Shaping an antibody against a Burkholderia acyl carrier protein

The starting design is an antibody Fv, a heavy and a light variable domain, set against an acyl carrier protein from Burkholderia.

Target: MTHTIDITETIHNTCRSVLGIPDLQSDEDFFERGVSSLTIVELQIQIEQLVQRQVPTSKLMAAPTVQGWSQVYREAAAS

Starting design: VH: QVQLVQSGSELKKPGASVKVSCKASGYTFTDHTMNWVRQAPGQGLEWMGWILPKIGMTTYAQGFTGRFVFSLDTSVSTAYLQISSLKAEDTAVYYCARKLQVYPGRYSSLSGLDVWGQGTTVTVSS VL: DIQMTQSPSTLSASVGDRVTITCRASQSVSNGLAWYQQKPGKAPKLLIYKASNLQSGVPSRFSGSGSGTEFTLTISSLQPDDFATYYCQQNFLKPRTFGQGTKLEIK

This is the structural model for those sequences.
């Protein structure tokens, strides 16, 4: 059992739940699955509360996938 | 059976415009992101951007904002690249290419470009 | 933008050789890397996607490996049809970027 939050798993589960896409793969682009920009911002807010880190929305938009967001949040300083 | 067929080569003068077509067949046109790639003579490949046919969303790489416009006509499964105010440095081969579909009816953002058009040579000379 | 640097720029080899081409990213691109083959006057052909997945119809002598910042394309036993220019492309961040290419020539 890990002693820290699994950022990748947390982001993935949160995305599937909030977006209502239970079969979402980590390499699927959110916009290609029909997710709106407003929903992306809502998702960011929920994830940041869970992982206790904050990143610019522009970095998230550059790689709008679970896999891309996982890397961005892993590289971010804990808030 | 999956094909992308591009319009023929163009010889243009500086300041003119060109519109390259890319007709898709053998697949559901709206299921795949359409990419545009440039290759100047003797040079490597340069990603210009893409268009998502399902929602019409475009993304342009930084050197291609302004004079370069992607568009679609879904009724004929055709993507277009329009270049205005042509310059000599626009001389290149222009490719359309679709994103590989790795899930049933869906895409991976990380996948490559599995089907390419034959390329359209645009030559800009005075 | 992420810079993709291929090495070597030119490689001379003989039929039957094992050939390795390297692609390095200026920052992590995870497994978001593709390899293409291009012959003169032809469009590129996809060989490998997501770093290590062989595209349908590509001979099994081609393989890819790596993640993060360093990736390799390997041809286990070079065939005459394999003399071409090879490009890597990162597909992790926008804008997508290609390596500068590696020309594989007959020795």
């Amino acid at each position: 059992m890990t002693h820290t939050i699994d950022i990748t798993e947390t982001i993935h589960n949160t995305c599937r739940s909030v977006l209502g896409i239970p079969d979402l793969q980590s390499d699927e682009d959110f916009f290609e699955r029909g997710v709106s920009s407003l929903t992306i911002v809502e998702l960011q807010i929920q994830i940041e509360q869970l992982v206790q880190r904050q990143v610019p929305t522009s970095k998230l938009m550059a790689a709008p996938t679970v896999q891309g967001w996982s890397q961005v949040y892993r590289e971010a300083a804990a808030s | 059976q999956v094909q992308l067929v591009q319009s023929g080569s163009e010889l243009k003068k500086p300041g003119a415009s060109v519109k390259v077509s890319c007709k898709a067949s053998g697949y559901t046109f709206t299921d795949h992101t359409m990419n545009w790639v440039r290759q100047a003579p003797g040079q490597g490949l340069e990603w210009m951007g893409w268009i998502l046919p399902k929602i019409g969303m475009t993304t342009y790489a930084q050197g291609f904002t302004g004079r370069f416009v992607f568009s679609l006509d879904t009724s004929v499964s055709t993507a277009y690249l329009q270049i205005s105010s042509l310059k000599a440095e626009d001389t290149a081969v222009y490719y359309c290419a679709r994103k590989l579909q790795v899930y049933p009816g869906r895409y991976s953002s990380l996948s490559g470009l599995d089907v390419w058009g034959q390329g359209t040579t645009v030559t800009v000379s005075s | 933008d992420i810079q993709m640097t291929q090495s070597p720029s030119t490689l001379s080899a003989s039929v039957g050789d094992r050939v390795t081409i390297t692609c390095r990213a200026s920052q992590s691109v995870s497994n978001g890397l593709a390899w293409y083959q291009q012959k003169p006057g032809k469009a590129p052909k996809l060989l490998i996607y997501k770093a290590s997945n062989l595209q349908s119809g590509v001979p099994s002598r081609f393989s890819g490996s790596g993640s993060g910042t360093e990736f390799t394309l390997t041809i286990s036993s070079l065939q005459p049809d394999d003399f071409a220019t090879y490009y890597c492309q990162q597909n992790f961040l926008k804008p997508r970027t290609f390596g500068q290419g590696t020309k594989l020539e007959i020795k």

Numbering runs sequentially along each chain. Residues labelled heavy or light are the antibody's; all others are the target's. Structures and outcomes alike are computed predictions, not measurements.

The heavy chain, chiefly through CDR-H3, covers an acidic stretch from Asp27 to Glu32. The light chain's CDR-L1 and CDR-L3 meet the surface from Ala62 to Gln71. Each variant is compared with the reference, the best design so far.

What happens with heavy Leu52 to Lys and heavy Ser109 to Thr?

Result: The pair is predicted to be strongly deleterious, and no reliable binding arrangement emerges. In the reference, Leu52 in CDR-H2 rests against Glu32, while Ser109 lies against Asp29 and shares a backbone hydrogen bond with Asp27. Threonine's branch may crowd that spot, but either mutation could be responsible.

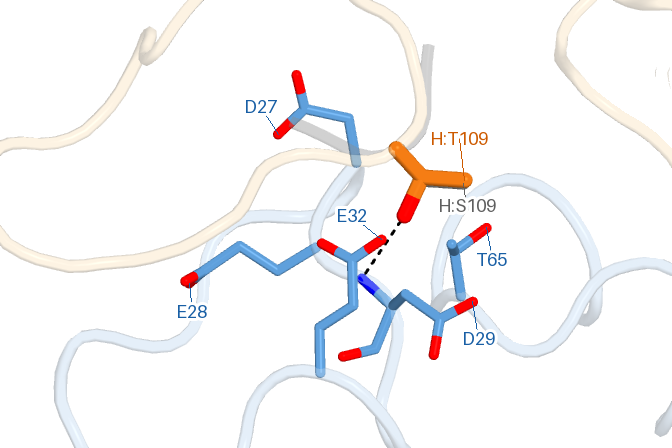
Heavy Ser109 to Thr near Asp27 and Asp29, with the old side chain gray, the new one orange and target residues blue. These views use one predicted model apiece and draw its polar contacts as dashes; the text goes by what most predictions agree on, which may be fewer bonds.

How about heavy Leu52 to Gly with light Phe92 to Met?

Result: This variant is predicted to be deleterious. Glycine has no side chain to rest on Glu32. In CDR-L3, methionine reaches only Gln67, where the ring also covered Gly68 and Gln71, and light Ser28 loses its hydrogen bonds to Gln71. Both losses of packing probably matter.

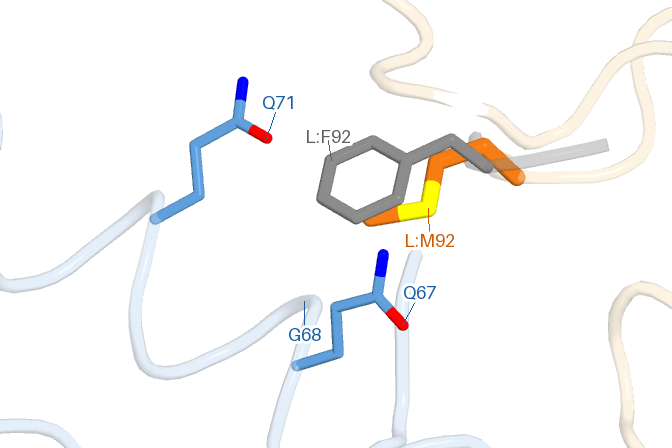
Light Phe92 to Met beside Gln67, Gly68 and Gln71.

What follows from heavy Lys99 to Arg and light Leu93 to Trp?

Result: Together they are predicted to be strongly beneficial, and this variant becomes the reference. Arginine keeps the salt bridge from CDR-H3 to Glu32. Tryptophan retains leucine's contact with Ala62 and Ala63 and extends to Lys59 and Val72. Covering more of this largely nonpolar patch plausibly helps, though arginine may contribute too.

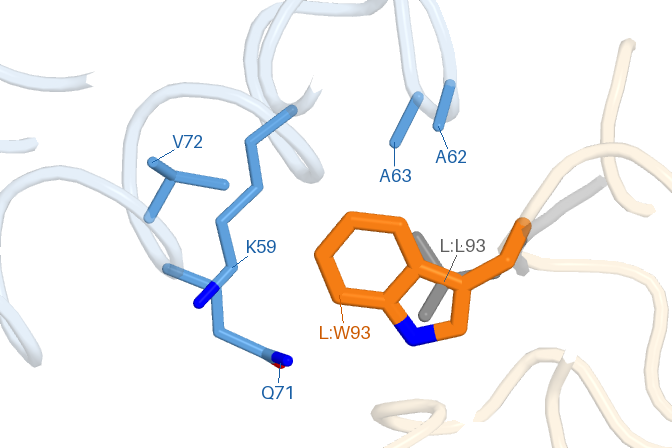
Light Leu93 to Trp with Lys59, Ala62, Ala63 and Val72.

What do heavy Arg99 to Ile and light Phe92 to Ser do?

Result: A strongly deleterious effect is predicted. Isoleucine cannot form the Glu32 salt bridge. Serine merely grazes Ala62 and Ala63, giving up the ring's packing along the helix at Gln67, Gly68 and Gln71. The light Ser28 bond to Gln71 also goes, as does a salt bridge from light Lys94 to Asp29.

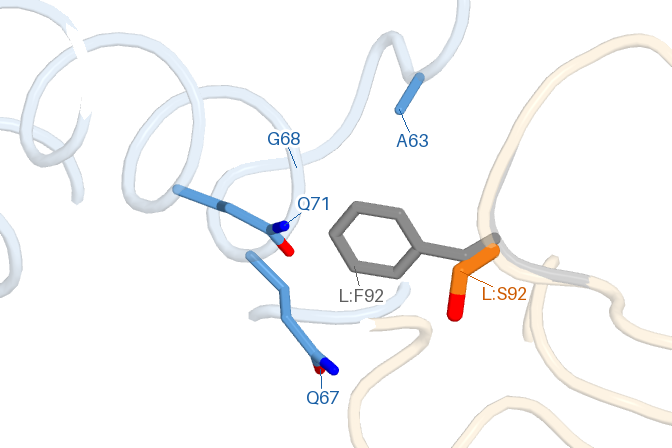
Light Phe92 to Ser near Ala63, Gln67, Gly68 and Gln71.

How does heavy Ser108 to Thr fare alongside heavy Ser109 to Glu?

Result: The combination is predicted to be strongly deleterious. Thr108 touches Asp27 but lacks serine's hydrogen bond to it. Glu109 preserves the backbone bond while placing a negative charge near Asp29 and Glu32, where repulsion is likely.

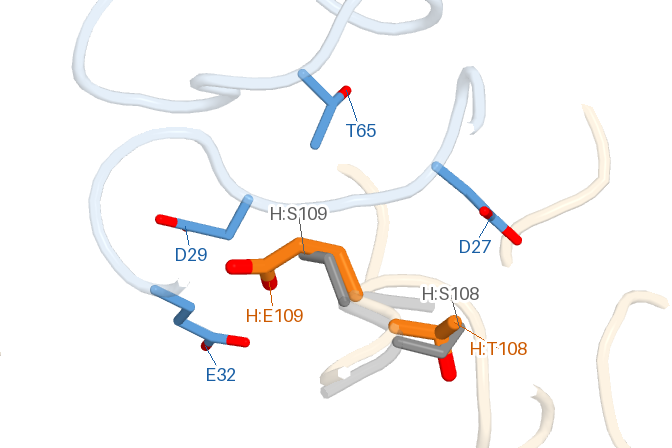
Heavy Ser108 to Thr and Ser109 to Glu among Asp27, Asp29, Glu32 and Thr65.

What about heavy Tyr103 to Phe with light Ser30 to Asn?

Result: These mutations are predicted to be neutral. Without the hydroxyl, heavy 103 loses its hydrogen bond to Asp27 and drifts from Gln25, which heavy Arg106 now contacts. Asn30 only brushes Gln67 and Gln71, and both light 30 and light Asn31 stop hydrogen bonding to Gln67. These bonds appear dispensable.

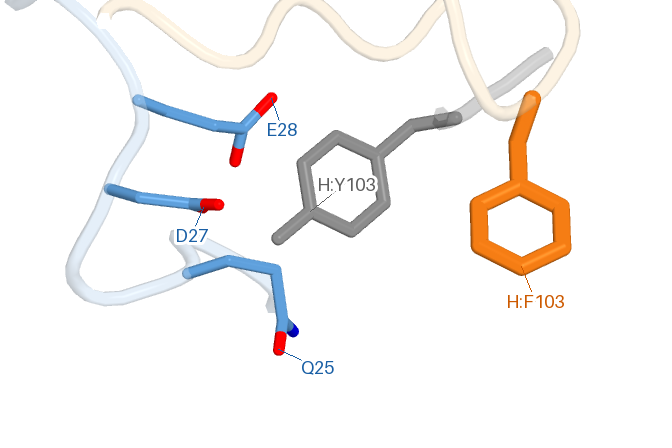
Heavy Tyr103 to Phe near Gln25, Asp27 and Glu28.

Where do light Ser28 to Tyr and light Lys94 to Ser lead?

Result: The predicted effect is neutral. Tyrosine packs against Gln71 in place of hydrogen bonding to it, and light Asn31 loses its bond to Gln67. Ser94 gives up the Asp29 salt bridge but keeps the backbone bond to Ala62, which may be this position's more important role.

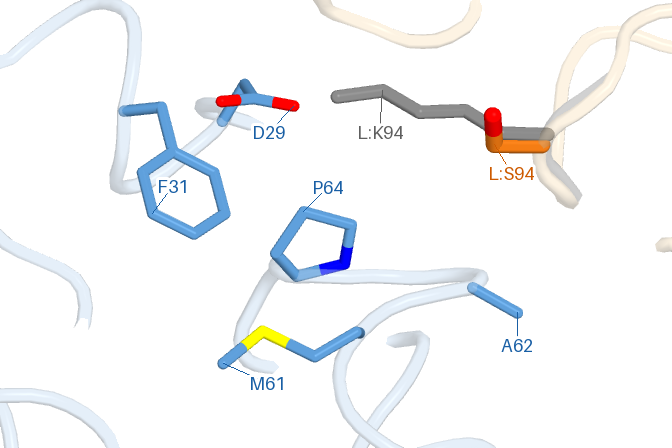
Light Lys94 to Ser beside Asp29, Ala62 and Pro64.

What comes of heavy Arg99 to Ile with heavy Ser109 to Gln?

Result: This pairing is predicted to be strongly deleterious. The Glu32 salt bridge disappears again. Gln109 holds the backbone bond to Asp27 but shifts its packing from Asp29 to Thr65. Both Ile99 variants fare badly, which suggests the positive charge matters, although neither isolates it.

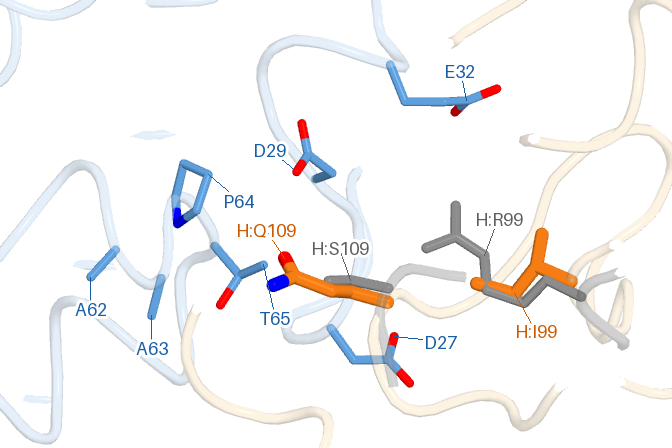
Heavy Arg99 to Ile and Ser109 to Gln with Asp27, Asp29, Glu32 and Thr65.

How do heavy Leu110 to Ile and light Asn31 to Asp compare?

Result: The variant is predicted to be neutral. Isoleucine lies against Asp27 as leucine does, and aspartate still hydrogen bonds to Gln67. Each is close in size to the residue it replaces and seems to do the same job.

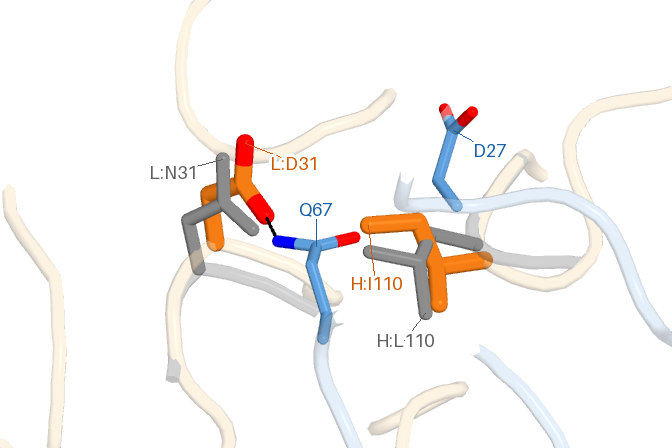
Heavy Leu110 to Ile and light Asn31 to Asp with Asp27 and Gln67.

What is the effect of heavy Tyr103 to Lys and light Phe92 to Ile?

Result: It is predicted to be strongly deleterious. Lys103 makes no lasting contact, and heavy Arg106 switches its salt bridge from Asp23 to Asp27. Ile92 retains only Gln67, and light Ser28 lets go of Gln71. Since losing the Tyr103 contacts is tolerated with phenylalanine, the missing light-chain ring is the likelier cause.

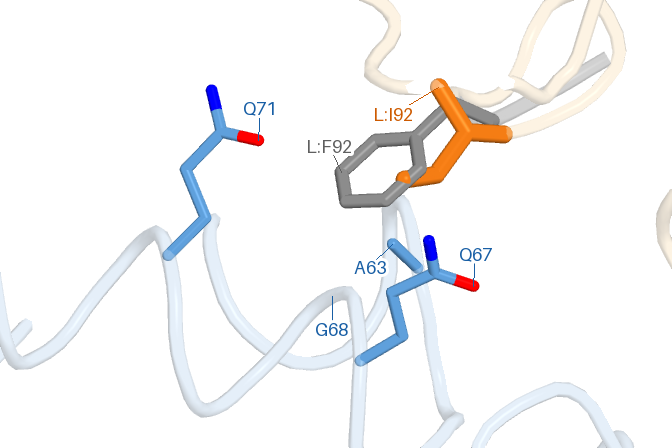
Light Phe92 to Ile near Ala63, Gln67, Gly68 and Gln71.

What happens when heavy Ser108 to Tyr joins light Trp93 to Lys?

Result: The prediction is strongly deleterious, with no dependable placement on the target. Tyrosine may be too bulky where serine bonds to Asp27, and lysine brings charge to the nonpolar patch that tryptophan covers. Without a trustworthy structure, both explanations are tentative.

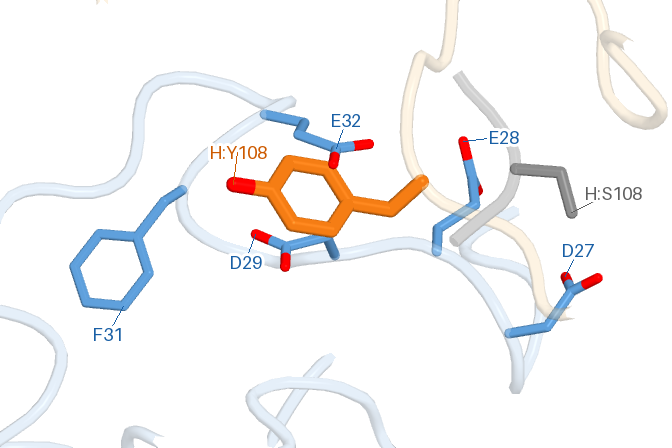
Heavy Ser108 to Tyr near Asp27, Glu28 and Asp29, with the variant overlaid on the reference's pose.

How about heavy Ser109 to Ala with light Lys94 to Val?

Result: A neutral outcome is predicted. Both backbone bonds survive, to Asp27 and Ala62, and alanine still fits against Asp29. The Lys94 salt bridge goes, along with the light Ser28 bond to Gln71 and heavy Tyr103's contact with Gln25. Heavy 109 seems to need smallness more than a hydroxyl.

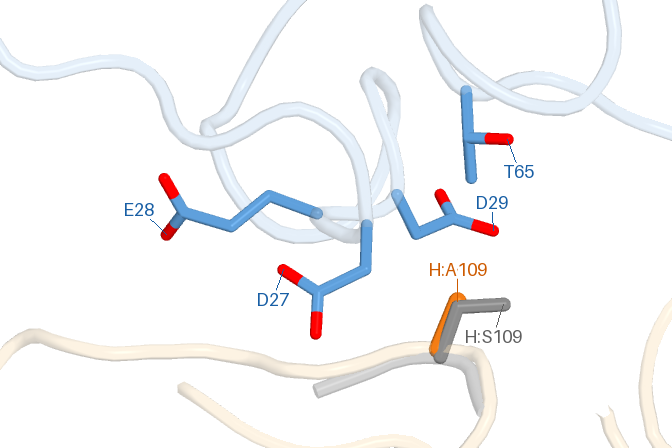
Heavy Ser109 to Ala beside Asp27, Asp29 and Thr65.

What do heavy Leu110 to Lys and light Trp93 to Leu bring?

Result: They are predicted to be strongly deleterious, leaving the binding arrangement uncertain. Leucine presumably surrenders tryptophan's reach to Lys59 and Val72. Yet the starting design docks with Leu93, so Lys110 is also suspect: despite the nearby negative charge of Asp27, that spot may prefer a nonpolar side chain.

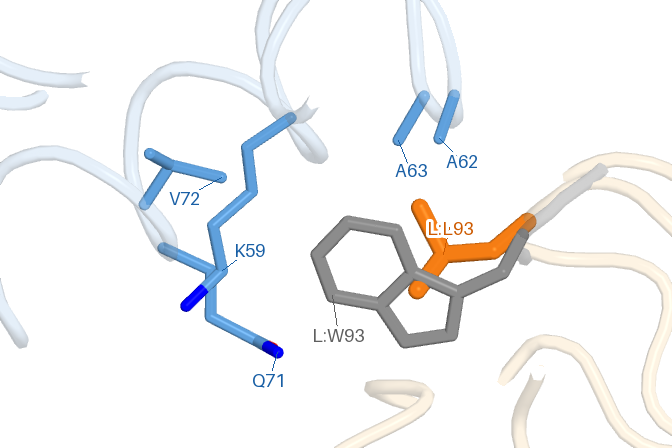
Light Trp93 to Leu near Lys59, Ala62, Ala63 and Val72, with the variant overlaid on the reference's pose.

What follows from heavy Tyr103 to Ser and heavy Tyr107 to Arg?

Result: The pair is predicted to be beneficial and becomes the reference. Ser103 has no stable contact, and Arg107 trades tyrosine's packing on Glu32 for a position near the like-charged Arg33. Heavy Arg106 leaves both Arg33 and Asp23. These contacts do not explain the gain, though extra positive charge may suit the acidic surroundings.

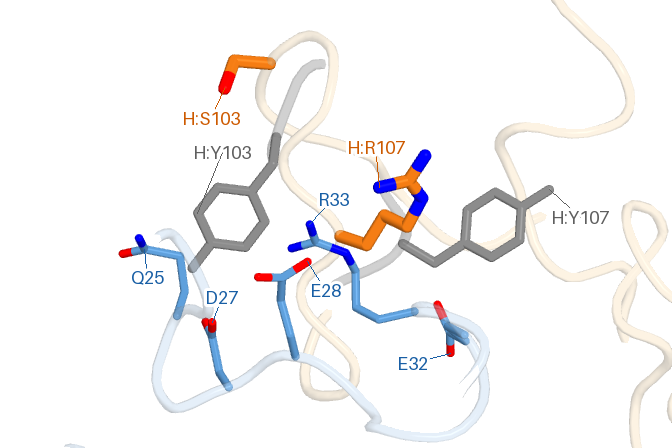
Heavy Tyr103 to Ser and Tyr107 to Arg with Gln25, Asp27, Glu32 and Arg33.

How does heavy Arg107 to Tyr fare with light Asn31 to Tyr?

Result: This variant is predicted to be deleterious. Tyr107 regains the Glu32 packing. Tyr31 bonds to and leans on Gln67, while light Ser28 and Ser30 lose their bonds to Gln71 and Gln67. Because those bonds seem dispensable elsewhere, the outcome hints that Arg107 is useful, but tyrosine's bulk at light 31 could also be responsible.

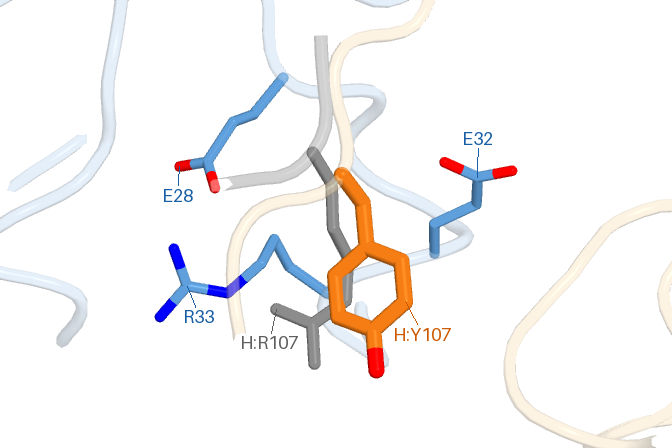
Heavy Arg107 to Tyr near Glu28, Glu32 and Arg33.

The best design overall carries heavy Lys99 to Arg, Tyr103 to Ser and Tyr107 to Arg, plus light Leu93 to Trp. It is predicted to be far better than the start, with a confidently modelled interface.

Final design: VH: QVQLVQSGSELKKPGASVKVSCKASGYTFTDHTMNWVRQAPGQGLEWMGWILPKIGMTTYAQGFTGRFVFSLDTSVSTAYLQISSLKAEDTAVYYCARRLQVSPGRRSSLSGLDVWGQGTTVTVSS VL: DIQMTQSPSTLSASVGDRVTITCRASQSVSNGLAWYQQKPGKAPKLLIYKASNLQSGVPSRFSGSGSGTEFTLTISSLQPDDFATYYCQQNFWKPRTFGQGTKLEIK

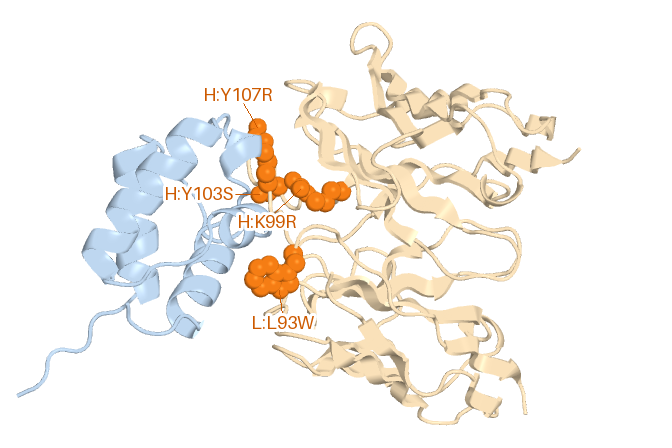
The final complex, with the target pale blue, the antibody pale orange and side chains that differ from the start as orange spheres.

What does this target want from a binder? With the caution that every mutation comes paired with another, the predictions favor aromatic rings at light 92 and 93: phenylalanine along Gln67, Gly68 and Gln71, and tryptophan over Ala62, Ala63 and Val72. On the acidic side they favor a positive residue at heavy 99 for Glu32, serine at heavy 108 to bond with Asp27, serine or alanine at heavy 109, and leucine or isoleucine at heavy 110. Heavy Leu52 seems worth keeping, as does the pairing of heavy Ser103 and Arg107.

Light 94 tolerates other side chains while its backbone holds Ala62, and individual CDR-L1 hydrogen bonds appear negotiable. The predictions argue against replacing either light-chain ring with something smaller, removing the charge at heavy 99, enlarging heavy 108 or 109, and placing a negative charge beside Asp29 and Glu32.